Q: What surface does this antibody Fv cover on its target, a DUF2789 domain-containing protein from Pseudomonadota?

The target is: MQNHLRTLPELFAQLGLDETPEEFVRRHAPLAPDVALEEAPFWSDAQKAFLATELARDADWAILIDRLDARLRDAPDLPMH

The starting Fv is: VH: QVQLVQSGAEVKKPGSSVKVSCKASGGSFSKHIISWVRQAPGQGLEWMGWILPLVDETNYAQKFQGRVIITADESSNTAYMELNSLKSEDTAVYYCAKKHRKFVVVGGYSYRKYEVIWGQGTMVTVSS VL: DIVLTQTPLSLPVSLGDQASISCRSSQSVDDSYGETYLHWYLQKPGQSPKLLIYKASNRASGVPDRFSGSGSGTDFTLKISRVEAEDLGVYFCSQDLPNSPITFGAGTKLELK

Computed backbone of the complex, before any changes:
Amino acid sequence: MQNHLRTLPELFAQLGLDETPEEFVRRHAPLAPDVALEEAPFWSDAQKAFLATELARDADWAILIDRLDARLRDAPDLPMH
Amino acid sequence: QVQLVQSGAEVKKPGSSVKVSCKASGGSFSKHIISWVRQAPGQGLEWMGWILPLVDETNYAQKFQGRVIITADESSNTAYMELNSLKSEDTAVYYCAKKHRKFVVVGGYSYRKYEVIWGQGTMVTVSS
Amino acid sequence: DIVLTQTPLSLPVSLGDQASISCRSSQSVDDSYGETYLHWYLQKPGQSPKLLIYKASNRASGVPDRFSGSGSGTDFTLKISRVEAEDLGVYFCSQDLPNSPITFGAGTKLELK
């Protein structure tokens, strides 16, 4: 069980990115509506695999990946209920 | 349209093994957790384990650790569950289930959509 | 393992009644981010389970709006505002909190009086 919340900078470290989430979003937004985040052309193959795996696990990293996705599309995340 | 089609019913003797297949049609299954769940006659549901085929990662329920082997073949979009050293209490319907989460953008908002598709079930009867 | 306790185990109804089913977990099924890993399934006789409600309160695709789910932490409720014949069957709650074994409640049989 995790004892702390993960952060977007920690996700970026896992992806091997050395820019801030703000810089990354500025460079790559908007993400086209028909492109899944984990399939975007700016990822390496290793980055795509990490993203797909963590989304499938539906755990700590999945929520942060969704937050990045929402920011790249300028689309506020709606509550599930 | 995604469907999971399982192999047919089996009658087995105690001490033998069974291997049940679960074929996904209508899409790739490698990026999704595939779970195996069983239901003894008149009983509830019991999770046995899952596989994430993309990275060949498995997770087994403690009760079945050492007796169950879950595998996947990406070329045929088929998952397998093998249960060894069968006993009469292993008589059950065995289901595969595919979990699919999706991030959807509609009308300038985003949300998560969650789907679980179940196979039709495979009856395994263990009798002497 | 996280134990899910459903009440009642049998719920006799007349068509058109409101029905309410409870699921209580032995520990919280919320994660640190506030996501709730509690789901509801309906299993009709001779059929596979079908996802009805996911993450406590979200209706699965094709599920009528007479079904609603609520709750967080350890106490969850499934409600049917007007029971129809196609709603009869056994309702299971299930949890899949990450890094824990997946578990199911024992089921609630919704049946005609």

A: It covers a largely helical surface, rich in aspartates, with small nonpolar patches among them. All structures and binding outcomes here are computed predictions, not assay measurements. Binder residues are marked HC (heavy chain) or LC (light chain), unmarked residues are the target's, and numbering is sequential along each chain.

Q: What does LC Y54L do?

A: LC Tyr54, in the framework, rests against target Met80. The mutation is predicted to weaken binding. Leucine still reaches Met80, so the broad ring may simply fit better.

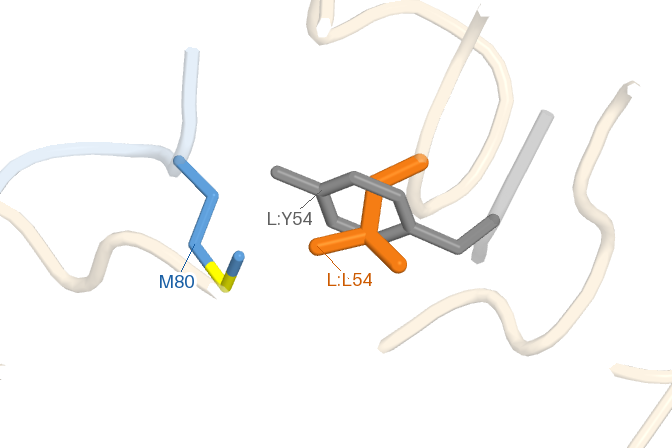
LC Y54L is shown by Met80, with the old side chain gray, the new one orange and target residues blue. Here and below, any dashes link polar atoms that lie close in one sampled model; the text counts only contacts that most of the models share.

Q: And LC S32G?

A: LC Ser32, in CDR-L1, lies against Leu5. The change is predicted to be harmless. Glycine only grazes Leu5, suggesting that this contact matters little.

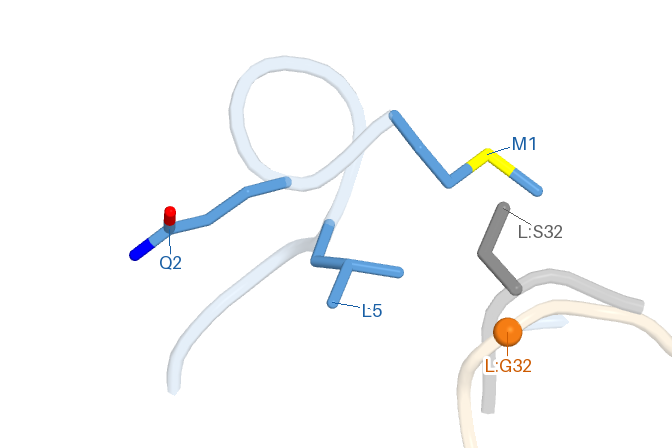
LC S32G is shown with Met1, Gln2 and Leu5.

Q: What about HC V55E/R112M?

A: HC Val55, in CDR-H2, touches Thr53. HC Arg112, in CDR-H3, touches Met80 and forms salt bridges with Asp66 and Asp77. This mutant is predicted to bind far more weakly, and no reliable pose emerges. Adding an acid while removing a base probably suits this acidic surface poorly, though neither mutation can be blamed alone.

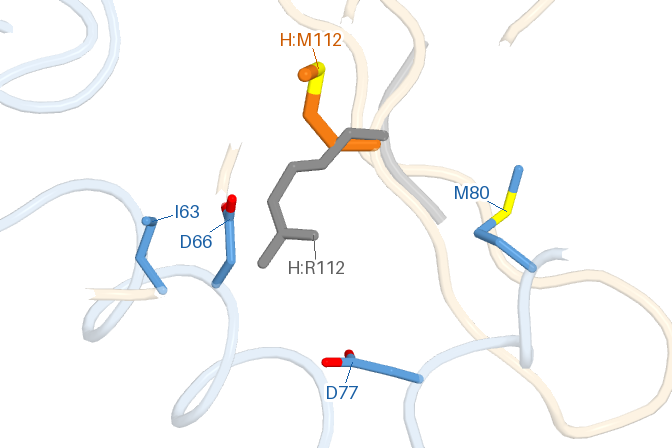
HC R112M is shown with Ile63, Asp66, Asp77 and Met80.

Q: How does HC Y114K/LC Y33D fare?

A: HC Tyr114, in CDR-H3, brushes Asp58. LC Tyr33 nestles against Leu5, Asp60 and Ile63 and hydrogen-bonds to the Arg6 backbone. By the model, the mutant is far less likely to bind. Its placement is uncertain, but trading a well-packed ring for an acid beside Asp60 plausibly contributes.

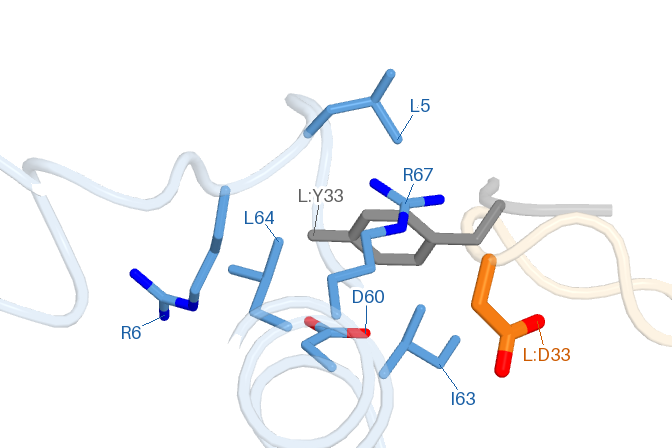
LC Y33D is overlaid on the earlier pose, near Leu5, Arg6, Asp60 and Ile63.

Q: What happens with HC L52Y?

A: HC Leu52, in CDR-H2, sits on Thr53 and Ala56. Tyrosine is predicted to be harmful. It keeps those contacts and adds hydrogen bonds to Ala52 and Thr53, but LC Tyr37 loses its bond to Asp58 and LC Pro98 leaves Ala59. The larger ring may disturb the fit elsewhere.

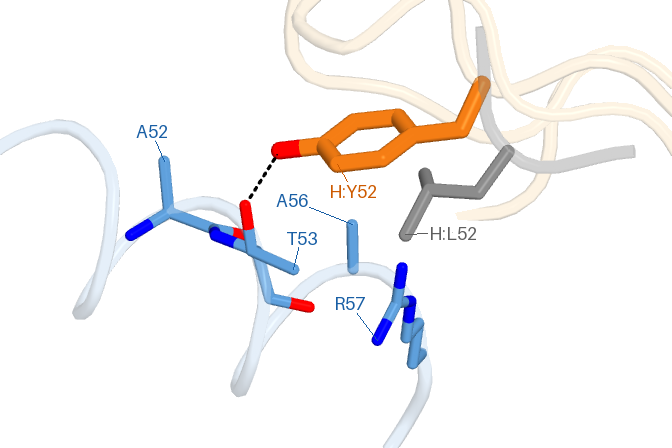
HC L52Y is shown with Ala52, Thr53, Ala56 and Arg57.

Q: And HC R101V/R112E?

A: HC Arg101, in CDR-H3, touches Leu55 and pairs with Asp58 and Asp66, while HC Arg112 pairs with Asp66 and Asp77. The mutations are predicted to weaken binding greatly, leaving no dependable pose. Losing both arginines and putting a glutamate among aspartates probably turns attraction into repulsion.

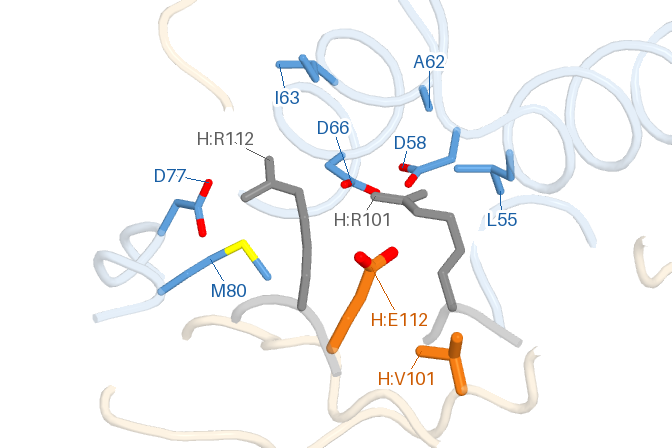
HC R101V/R112E is overlaid on the earlier pose, near Leu55, Asp58, Asp66 and Asp77.

Q: What about HC L52H/L54I?

A: HC Leu52 contacts Thr53 and Ala56, and HC Leu54 skims Ala49, Ala52 and Thr53. The mutant is predicted to bind more weakly. Histidine keeps only Thr53 and isoleucine makes no lasting contact. The lost packing may outweigh a new salt bridge from HC Arg112 to Asp69.

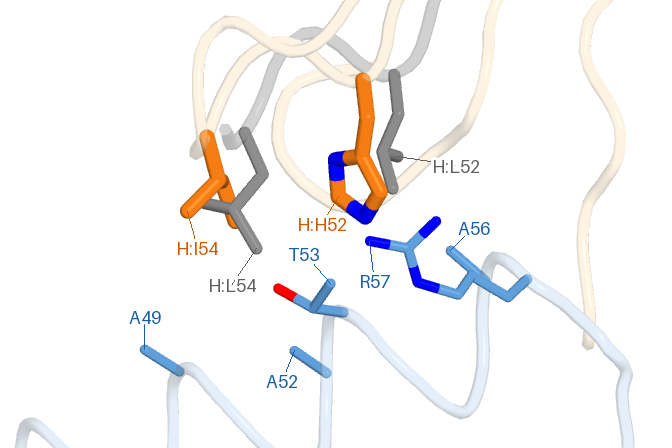
HC L52H/L54I is shown with Ala49, Ala52, Thr53 and Ala56.

Q: What does HC L54Y do?

A: HC Leu54 has only those glancing contacts, and its replacement is predicted to be harmless. Tyrosine settles against Ala49 without evident benefit, so the starting Fv remains the best design so far.

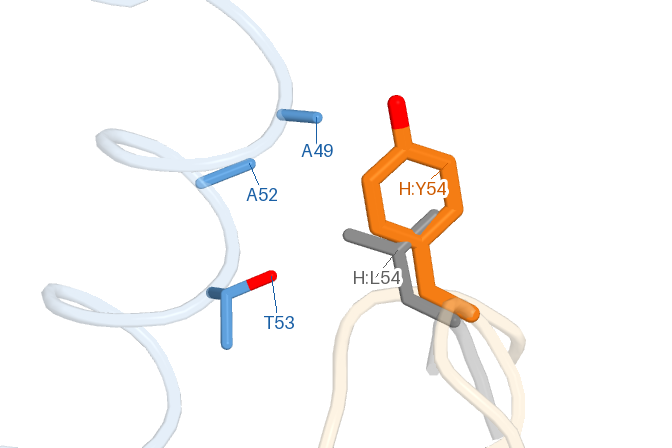
HC L54Y is shown with Ala49, Ala52 and Thr53.

Q: And HC F103Y/LC S32T?

A: HC Phe103, in CDR-H3, lies across Asp66, Asp69 and Ala70, and LC Ser32 touches Leu5. The pair is predicted to be harmful. The pose shifts, with tyrosine hydrogen-bonding to Asp69, Arg73 and the Leu37 backbone, and threonine just brushing His4. CDR-H3 gains other contacts, but packing lost elsewhere on Thr53, Asp58 and Leu5 may cost more.

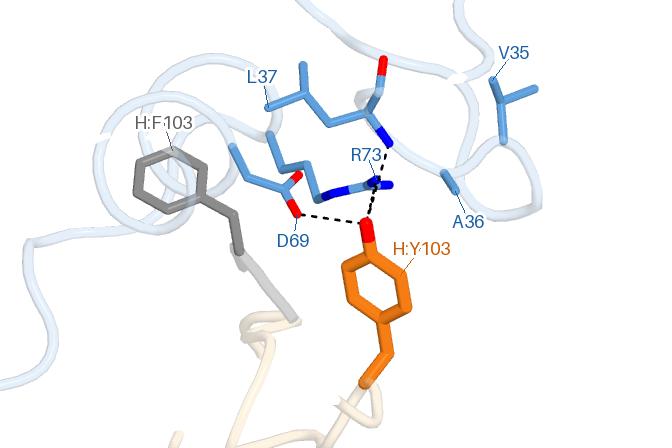
HC F103Y is shown near Ala36, Leu37, Asp69 and Arg73, with the old binder overlaid on the new pose.

Q: How about HC L52P?

A: This removes the leucine resting on Thr53 and Ala56. The model makes the mutant less likely to bind. Proline hardly reaches Thr53 and Arg57, and HC Lys31 comes off Ala52. Leucine's size and shape seem to fit here better than any replacement tried.

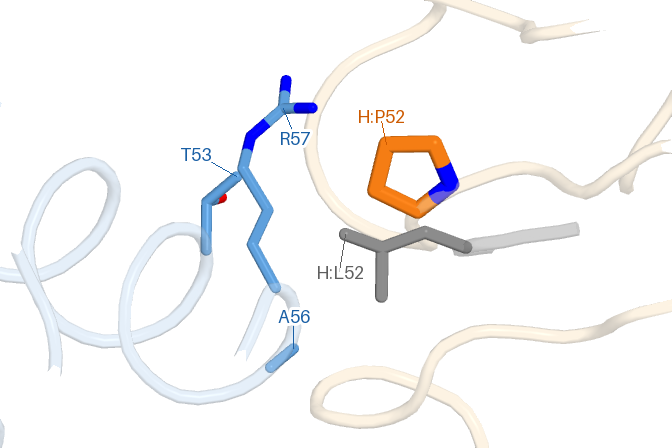
HC L52P is shown with Thr53, Ala56 and Arg57.

Q: What happens with HC K113E/LC Y37F?

A: HC Lys113, in CDR-H3, has no stable target contact, while LC Tyr37, in CDR-L1, hydrogen-bonds to the Asp58 backbone. The pair is predicted to strengthen binding, and this mutant becomes the best design so far. Phenylalanine leans on Asp58, and the glutamate finds no regular partner. HC Arg112 gains a salt bridge to Asp69, while LC Ser32 leaves Leu5. These contacts do not clearly explain the gain, and neither mutation can take sole credit.

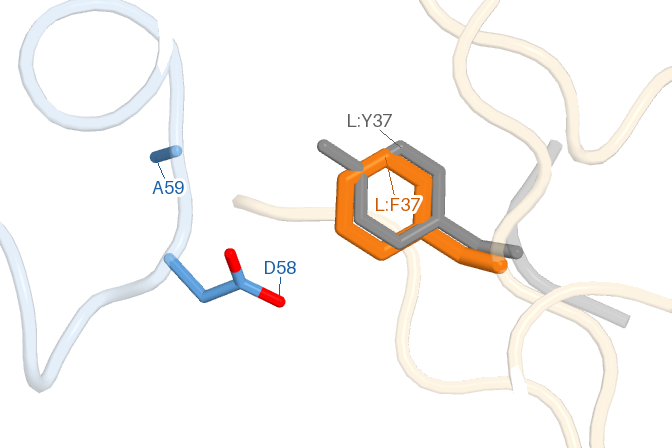
LC Y37F is shown with Asp58 and Ala59.

Q: And HC L54T on that background?

A: HC Leu54 now rests on Ala49. Predicted binding is about unchanged, and the mutation is not kept. Threonine only grazes Thr53. Gains elsewhere, including a salt bridge from HC Lys99 to Asp58, may offset losses such as the one from HC Arg112 to Asp69.

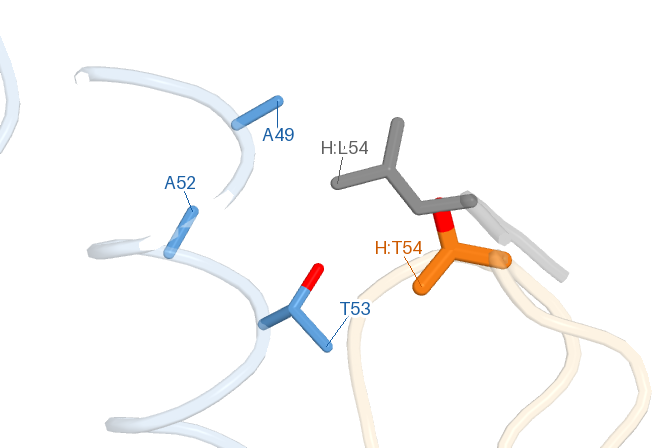
HC L54T is shown with Ala49, Ala52 and Thr53.

Q: What about HC E57S/R112Y?

A: HC Glu57, in CDR-H2, pairs with target Arg57, and HC Arg112 now pairs with Glu38 and Asp69. The mutant is predicted to bind more weakly. In a shifted pose, serine loses touch with the target and tyrosine hydrogen-bonds to Asp66. That probably fails to repay the salt bridges lost at both positions.

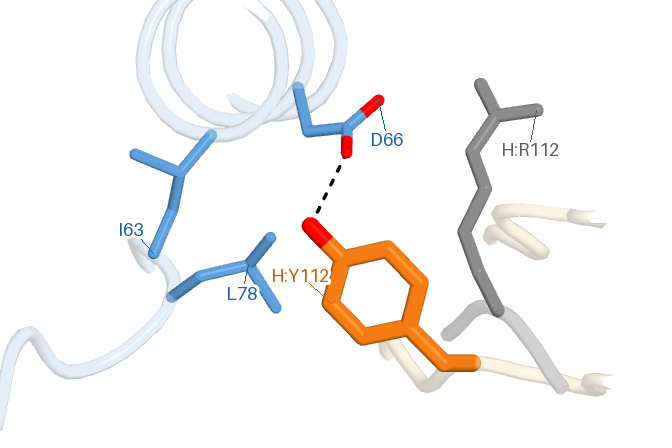
HC R112Y is shown near Ile63, Asp66 and Leu78, with the old binder overlaid on the new pose.

Q: What does HC K31R do?

A: HC Lys31, in CDR-H1, touches Ala52. The swap is predicted to be harmless, but is not carried forward. Arginine keeps that contact and adds a salt bridge to Glu39, perhaps worth little because water competes for both charges.

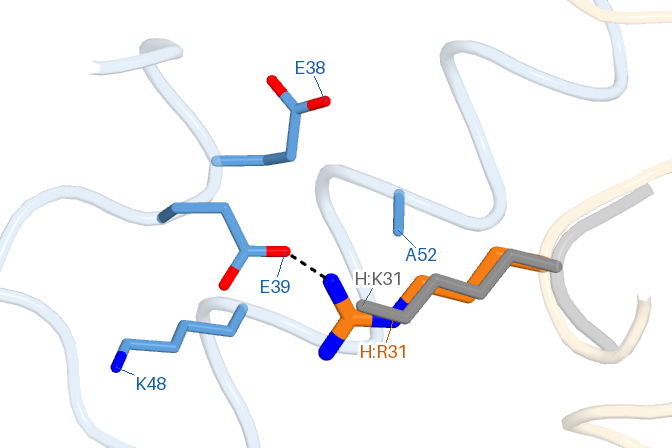
HC K31R is shown with Glu38, Glu39, Lys48 and Ala52.

Q: And LC E35V?

A: LC Glu35, in CDR-L1, lies against Ile63. The mutation is predicted to be helpful and joins the best design so far. Valine keeps the contact, although HC Arg112 loses Asp69. A nonpolar side chain probably suits isoleucine better, and it also removes a negative charge near an acidic surface.

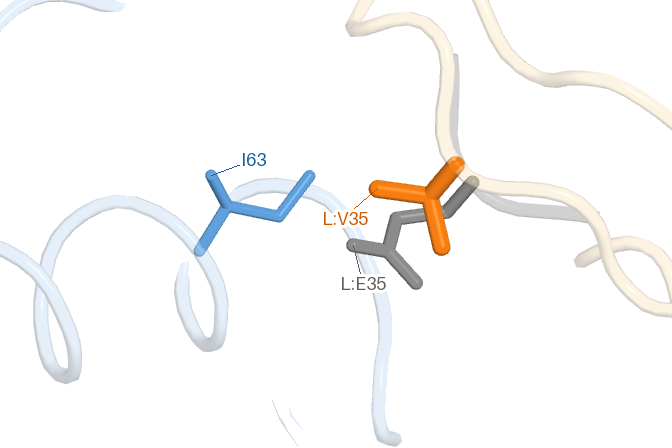
LC E35V is shown with Ile63.

Q: How does LC I102V fare?

A: LC Ile102, in CDR-L3, makes no persistent target contact. The mutant is about as likely to bind, by the model. Valine makes none either, which probably explains the indifference, and isoleucine stays.

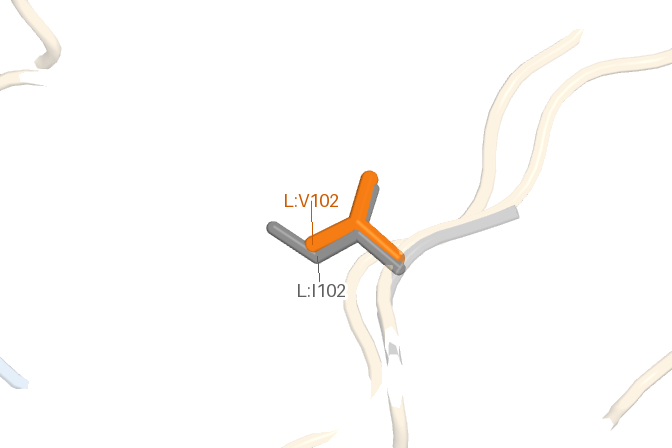
LC I102V is shown with no target residue close enough to draw.

Q: What about LC N58S?

A: LC Asn58, in CDR-L2, touches His81 at the target's end. Serine is predicted to be harmless, though it is not adopted. The contact disappears, suggesting that it contributes little.

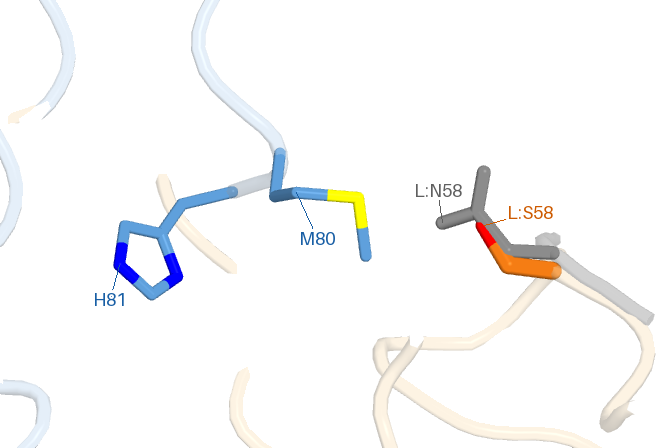
LC N58S is shown with Met80 and His81.

Q: And LC D31N?

A: LC Asp31, in CDR-L1, sits near target Asp60. The mutant is predicted to bind more tightly and becomes the best design so far. Asparagine only lightly touches Asp60 and Ile63, so the gain probably comes from relieving repulsion between like charges.

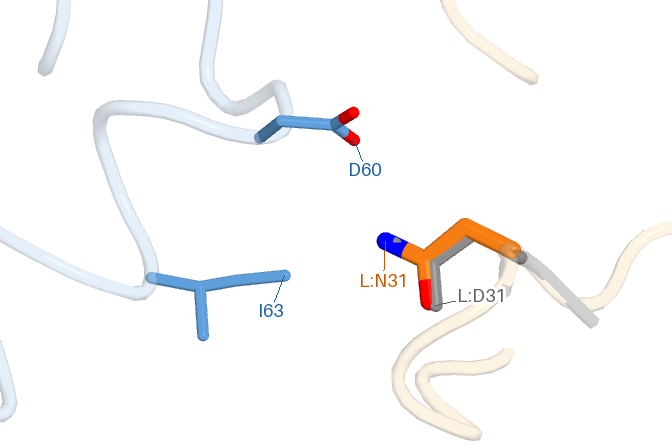
LC D31N is shown with Asp60 and Ile63.

Q: Which design is best overall?

A: It carries HC K113E and LC D31N/E35V/Y37F. It is predicted to bind far more tightly than the starting Fv, with a confidently modelled interface.

Its sequence is: VH: QVQLVQSGAEVKKPGSSVKVSCKASGGSFSKHIISWVRQAPGQGLEWMGWILPLVDETNYAQKFQGRVIITADESSNTAYMELNSLKSEDTAVYYCAKKHRKFVVVGGYSYREYEVIWGQGTMVTVSS VL: DIVLTQTPLSLPVSLGDQASISCRSSQSVDNSYGVTFLHWYLQKPGQSPKLLIYKASNRASGVPDRFSGSGSGTDFTLKISRVEAEDLGVYFCSQDLPNSPITFGAGTKLELK

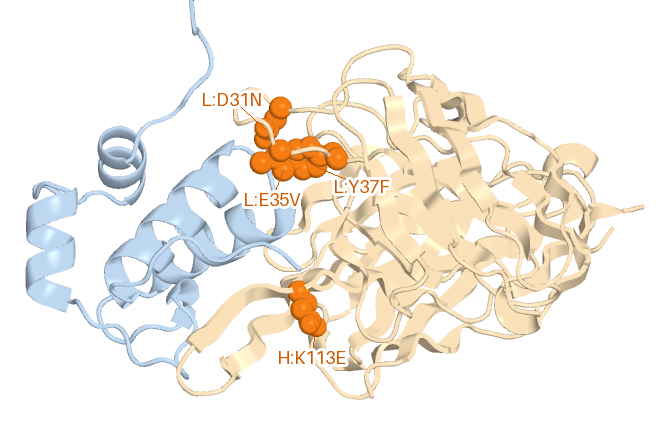
The final complex shows the target in pale blue, the binder in pale orange and the mutated side chains as orange spheres.

Q: So what does this target want from a binder?

A: The predictions favor positive charges facing its acids: HC Arg101 at Asp58 and Asp66, HC Arg112 at Glu38, and LC Lys55 at Asp58. An acid fits where it meets a base, as HC Glu57 does at Arg57.

For packing, they favor aliphatic HC Leu52 and HC Val55 by Thr53, aromatic HC Phe103 by Val35 and Arg73, and the LC Tyr33 ring among Leu5, Ile63 and Leu64. Near Asp60 and Ile63, they prefer neutral LC Asn31 and nonpolar LC Val35. HC position 54 and LC positions 32 and 58 appear more tolerant.

They argue against pointing acids at the target's aspartates, replacing HC Leu52, or making combined changes that remove the contacting CDR-H3 arginines. Extra hydrogen bonds are not predicted to help when they come at the expense of existing packing.